# Tuning a minibinder against a DUF2577 protein

The target was a DUF2577 domain-containing protein from Eubacteriales.

Target sequence: MAGEKLVRLIRQGARCAIPENTLTDLVPGEVTKEEPLTILVENRFQIDSDFLILSPFCREFKDKNGTVIFDKLKQGDKVLLLRVASGQQFYVLDRGEMKK

The site combined the target's N-terminal helix, including L6, L9, I10 and G13, with a patch around P56 and F57 and a loop carrying R59, F61, D63, I69 and F70. The binder was a helical protein of 93 residues that met this surface mainly through helices 1 and 4.

Starting binder: SLSPEQYRQLIALLRLVAEIFPGPAVRANVDRLEEGLVKRLEGEGLTRRERRDFVRAVEALSARLRALSRSRPAETREWARELAAELREAARQ

The predicted pose of the binder on its target:
Amino acid sequence: MAGEKLVRLIRQGARCAIPENTLTDLVPGEVTKEEPLTILVENRFQIDSDFLILSPFCREFKDKNGTVIFDKLKQGDKVLLLRVASGQQFYVLDRGEMKK
Amino acid sequence: SLSPEQYRQLIALLRLVAEIFPGPAVRANVDRLEEGLVKRLEGEGLTRRERRDFVRAVEALSARLRALSRSRPAETREWARELAAELREAARQ
């Protein structure tokens, strides 16, 4: 399916953007505070904005007419993250939940 | 034809290209393609000239990424090739 292929490419692209030596595993999180951005990772650790890297899906992007193409994260958003070991940082991929 | 969500996904993928392969030439190619995809997402058609220019921009980006990815891991090269294919398909719509 075309939609599934693009989702796969997004996940692969995020991995390609992370430094080669970075240990990465996919972990769930939930936005607990918007300003400053704070995410509860794995229902265990609060991580603040200094340690978060946002994918294009999670950064506000508007066209020239002001139409929102990508919206910023909001409290309660469930997100998927990649752990970046070299800096104790997390890359926020997109809204989504872990599925089995 | 592609859904609005698929266009949004392609726009996000283009923005990832600029993160993976930084530089003014890549940024310029990404900006041009992004503009075309945003128009399509918003329900606007591309003129015949705009479509031709979009296709040329896809091929230019594809060639540039192929060259730049030679020194990158195989996963990155494969990703770039597959993204170029998706952009070509979008250009056909």

All structures and binding effects here were computed, and none is an experimental finding. Each trial made substitutions in the parent, meaning the best design up to that point.

## Trial 1: T76R/E86Y

On binder helix 4, T76 grazed target C16, while E86 lay against target K5 and L6 and formed a salt bridge with K5. After T76R/E86Y, the binder was predicted to hold the target more loosely than the parent did. No reliable pose emerged. Losing the salt bridge may have mattered, but neither substitution was tested alone.

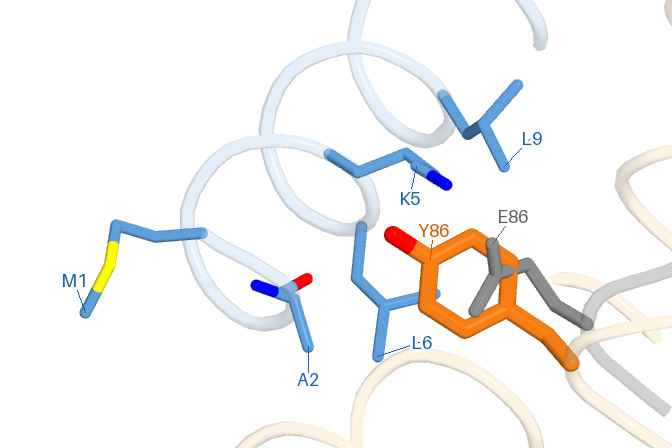
E86Y overlaid on the parent's pose, with the old side chain gray, the new one orange, and target residues including K5, L6 and L9 blue. Only one of the repeated predictions is pictured each time, with dashes for its possible hydrogen bonds; some don't hold up in repeat predictions, and the text doesn't count them.

## Trial 2: E19M

E19, on binder helix 1, formed a salt bridge with target R59. The E19M variant was modelled as associating less readily than the parent. Its placement was uncertain, but a neutral methionine cannot replace the charge pairing, which may explain the decline.

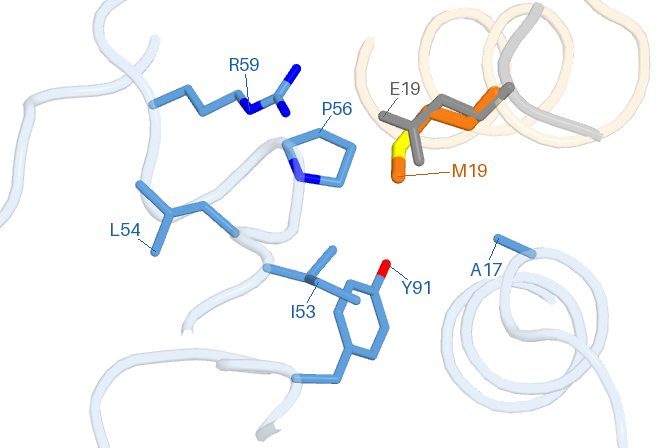
E19M near target P56, R59 and Y91.

## Trial 3: A12G

The methyl group of A12, on binder helix 1, rested against target F57. A12G left the binder with far tighter predicted binding, and the variant became the parent.

G12 only brushed target P56, F57 and F70, but its neighbors gained contacts: binder I11 with target I69, binder R15 with target F70, and binder E19 with target P56. Binder R15 also lost its proximity to the like-charged target R59. Glycine usually costs helix stability, but here removing a methyl probably let the helix settle more snugly.

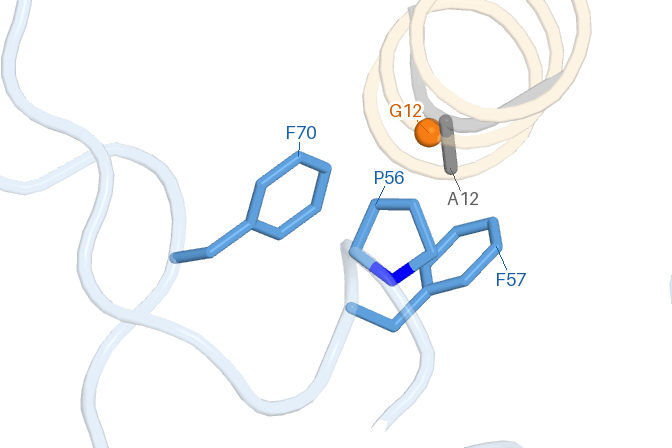
A12G beside target P56, F57 and F70.

## Trial 4: E19R/E82D

Binder E19 touched target P56 and paired with R59, while E82, on binder helix 4, touched target L9 and paired with target R8. With E19R/E82D swapped in, the design ended up a far weaker binder in the prediction.

Both salt bridges disappeared. R19 merely skimmed target A17, I53 and Y91, and D82 hardly reached target L9. Reversing one charge and shortening the other's reach could each have contributed.

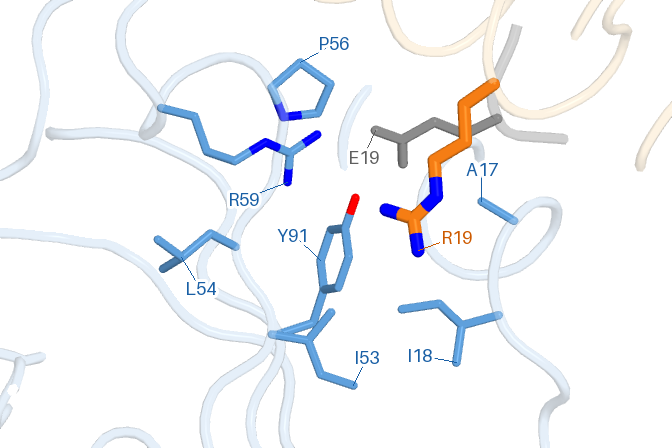
E19R among target A17, I53, R59 and Y91.

## Trial 5: W79K

W79, on binder helix 4, covered target L9, Q12, G13 and C16 and hydrogen-bonded to the L9 backbone. After W79K, the computed grip on the target was far looser, with no dependable pose. A thin, charged lysine probably could not stand in for the broad indole ring.

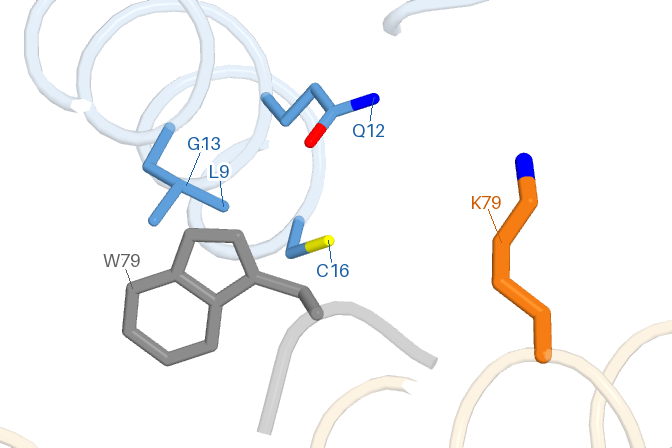
W79K overlaid on the parent's pose, with target L9, Q12, G13 and C16.

## Trial 6: Q9M

Q9, on binder helix 1, leaned on target L6 and I10. The Q9M variant was predicted to associate about as readily as the parent and was not kept. Methionine touched the same residues, while the salt bridge from binder E75 to target R15 was lost, as was a like-charge approach between binder E5 and target D94. These changes may have offset one another.

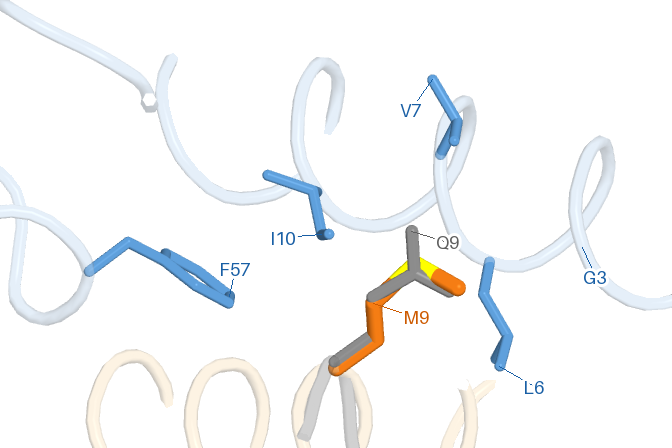
Q9M beside target L6 and I10.

## Trial 7: R8I

The parent's R8, on helix 1, lay against target F70 and formed a salt bridge with D94, close to the target's positive R95. R8I left the binder less tightly bound in the model. Isoleucine kept the F70 contact but lost the bridge, suggesting that attraction to D94 outweighed any repulsion from R95.

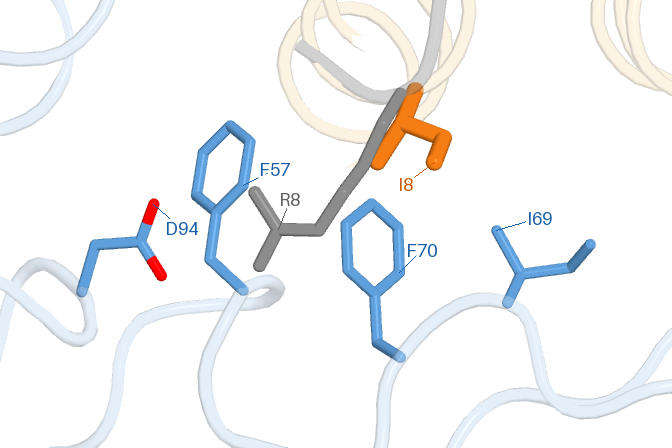
R8I near target F70 and D94.

## Trial 8: L16R

L16, on binder helix 1, sat against target G13 and P56. Swapping in L16R produced a far weaker predicted binder, which could not be placed with confidence. The likely problem was burying a charge in largely nonpolar surroundings.

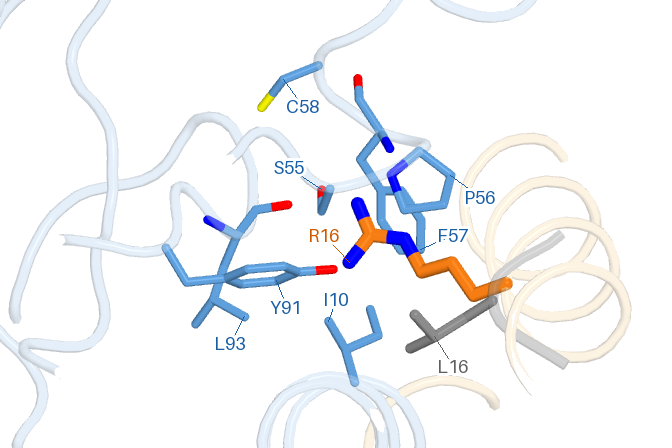
L16R overlaid on the parent's pose, near target I10, P56, F57 and Y91.

## Trial 9: L16I/E34D

Binder L16 contacted target G13 and P56, and E34, on binder helix 2, just reached target F61. After L16I/E34D, the binder was expected to hold on far more loosely.

I16 met target S55, P56 and F57 but no longer G13, D34 made no lasting contact, and binder R8 lost its bridge to target D94. Isoleucine branches close to the backbone and may have fitted poorly, though its effect was not separated from that of E34D.

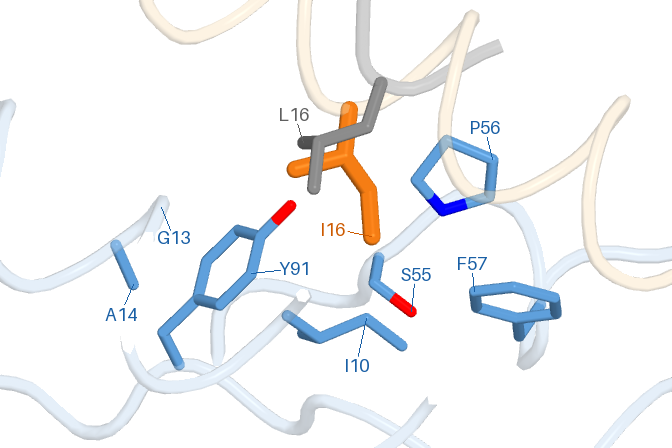
L16I among target G13, S55, P56 and F57.

## Trial 10: L16F

Phenylalanine replaced the binder leucine that touched target G13 and P56. The L16F variant was computed to associate about as readily as the parent, which stayed in place. The ring reached target I10, G13, A14, A17, P56, F57 and Y91. Those broader contacts did not explain the unchanged result.

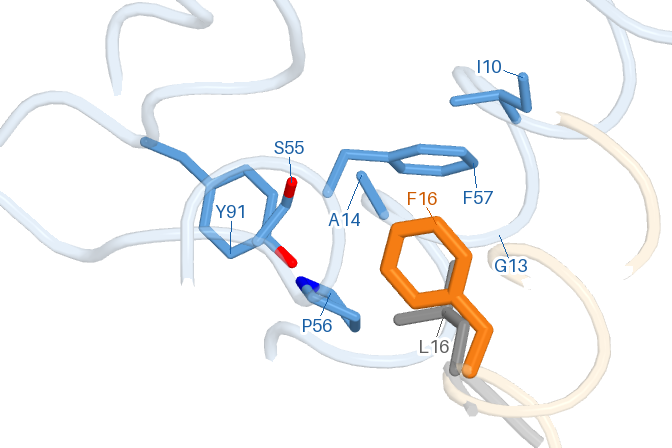
L16F among target I10, G13, A14, P56, F57 and Y91.

## Trial 11: R8N

Binder R8 still touched target F70 and paired with D94. R8N left the binder with far weaker predicted binding and no trustworthy pose. Short, neutral asparagine probably gave up both the salt bridge and the nonpolar contact that isoleucine had preserved.

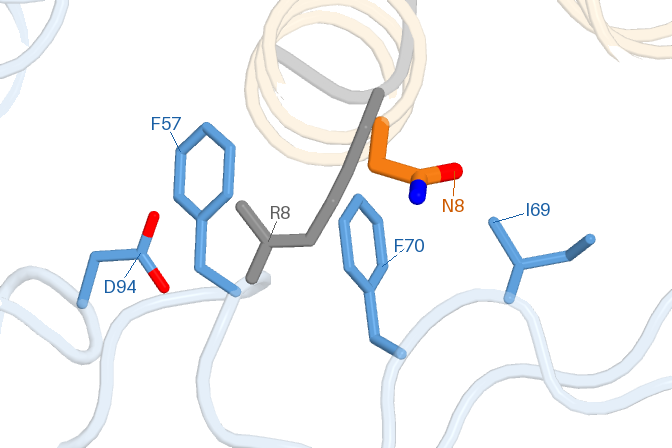
R8N overlaid on the parent's pose, near target F70 and D94.

## Trial 12: L16M

Binder L16, next to target G13 and P56, was changed to methionine. With L16M, the design ended up a stronger predicted binder and became the parent.

M16 kept those contacts and added target I10, A14 and Y91. Its flexible, uncharged chain plausibly adapted to the hollow better than a branched side chain or a rigid ring.

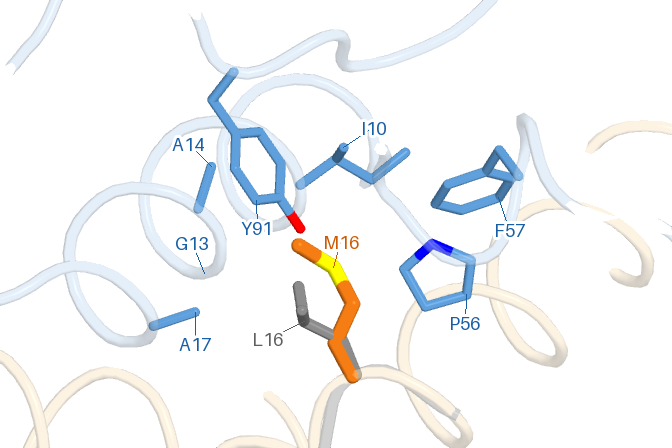
L16M among target I10, G13, A14, P56 and Y91.

## Trial 13: Q9M/E42K

Binder Q9 touched target L6 and I10, while E42, on binder helix 2, sat near the similarly negative target D63. After Q9M/E42K, the binder was predicted to hold on more tightly, and both substitutions were carried forward.

M9 reached target G3 as well as L6 and I10. K42 formed a salt bridge with target D63 and touched T67, and binder V38 also met D63. Turning repulsion into attraction was a plausible cause, since Q9M had made little difference in an earlier parent, but E42K was never tested alone.

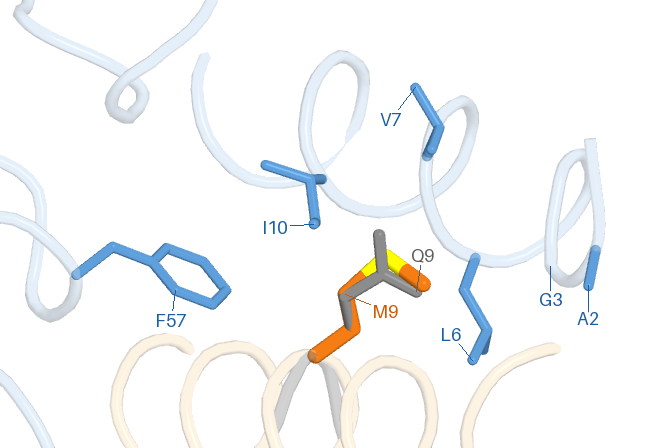
Q9M near target G3, L6 and I10.

## Trial 14: R8I

In the updated parent, binder R8 retained its contacts with target F70 and D94. The R8I variant was modelled as associating less readily. Isoleucine again kept F70 without the salt bridge, and binder K42 lost touch with target T67. The repeat supported a role for the charge at position 8.

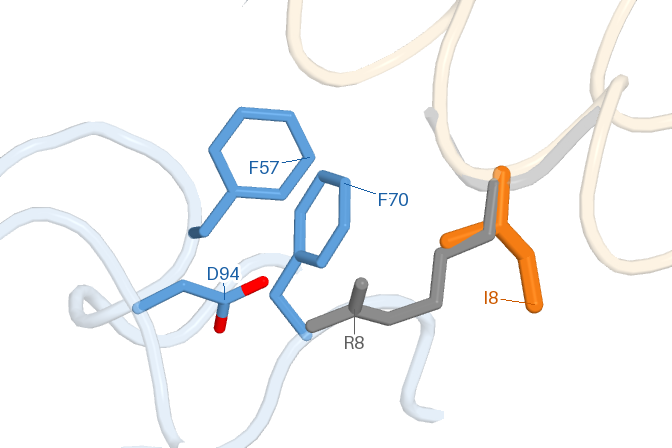
R8I beside target F57, F70 and D94.

## Trial 15: R8Y/G12F

Binder R8 engaged target F70 and D94, and binder G12 lightly touched target P56, F57 and F70. R8Y/G12F left the binder far less tightly bound in the prediction.

The pose shifted. Y8 hydrogen-bonded to the backbone of target L54, F12 lay against a patch including target I10, P56 and Y91, and binder I11 lost target F61, I69 and F70. Bulk at position 12 may have displaced the helix, although R8Y could also have been responsible.

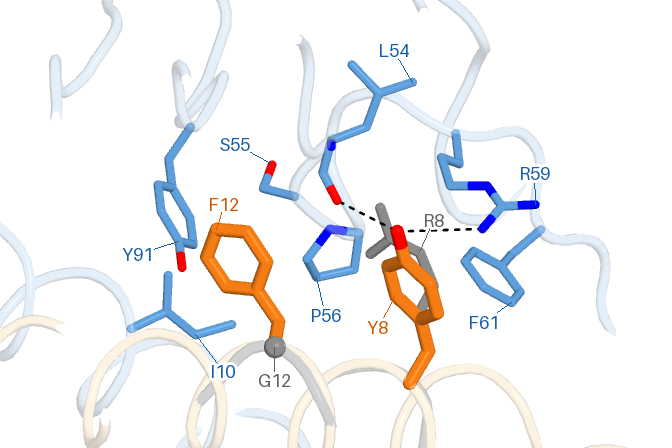
R8Y/G12F with the parent overlaid on the new pose, near target L54, P56, F61 and Y91.

## Trial 16: Q6Y

Q6, on binder helix 1, rested on target L6. With Q6Y swapped in, predicted binding ended up much like that of the parent, which was retained. Tyrosine kept L6 and added target A2, while binder K42 lost target T67. Extra contact at the target's very tip apparently offered little.

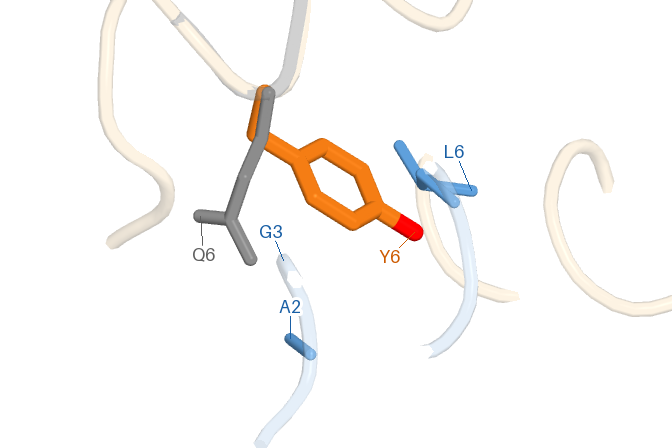
Q6Y beside target A2, G3 and L6.

## Trial 17: G12W/W79N

Binder G12 skimmed target P56, F57 and F70, while binder W79 spanned target L9, Q12, G13 and C16. After G12W/W79N, the modelled hold was far looser, and no reliable pose was found. Crowding at position 12, loss of the ring at 79, or both could account for it.

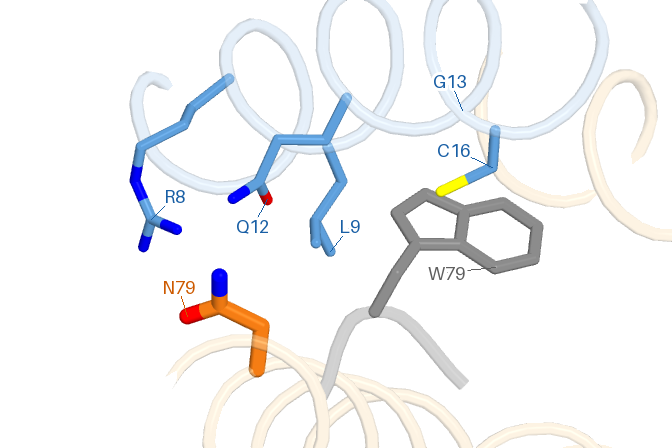
W79N overlaid on the parent's pose, with target L9, Q12, G13 and C16.

## The resulting design: Q9M/A12G/L16M/E42K

The best design came from trial 13. It was predicted to bind far better than the starting binder, with a confidently modelled interface.

Final binder: SLSPEQYRMLIGLLRMVAEIFPGPAVRANVDRLEEGLVKRLKGEGLTRRERRDFVRAVEALSARLRALSRSRPAETREWARELAAELREAARQ

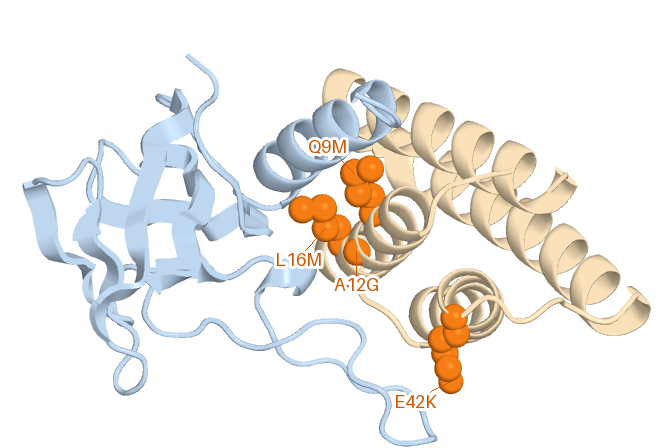
The final complex, with the target pale blue, the binder pale orange, and Q9M, A12G, L16M and E42K as orange spheres.

## What this target wants from a binder

The predictions favored a closely seated helix 1, with glycine at binder position 12 and a flexible, nonpolar methionine at 16. Around them, binder M9, L10, I11, L13 and I20 supplied nonpolar contact, and on helix 4 the broad ring of W79 covered the target's N-terminal helix. Binder positions 6 and 9 tolerated the alternatives tried.

Around this core, the models favored complementary charges: binder R8 for target D94, binder E19 for target R59 and, less certainly, binder K42 for target D63. Binder E82 and E86 paired with target R8 and K5, though their individual value was not isolated.

The predictions argued against a charge at binder position 16, removing the ring at 79, or breaking the salt bridges at 8 and 19. Bulk at 12 and isoleucine at 16 also looked risky, on the evidence of paired substitutions only. Touching more of the target was not enough by itself to improve predicted binding.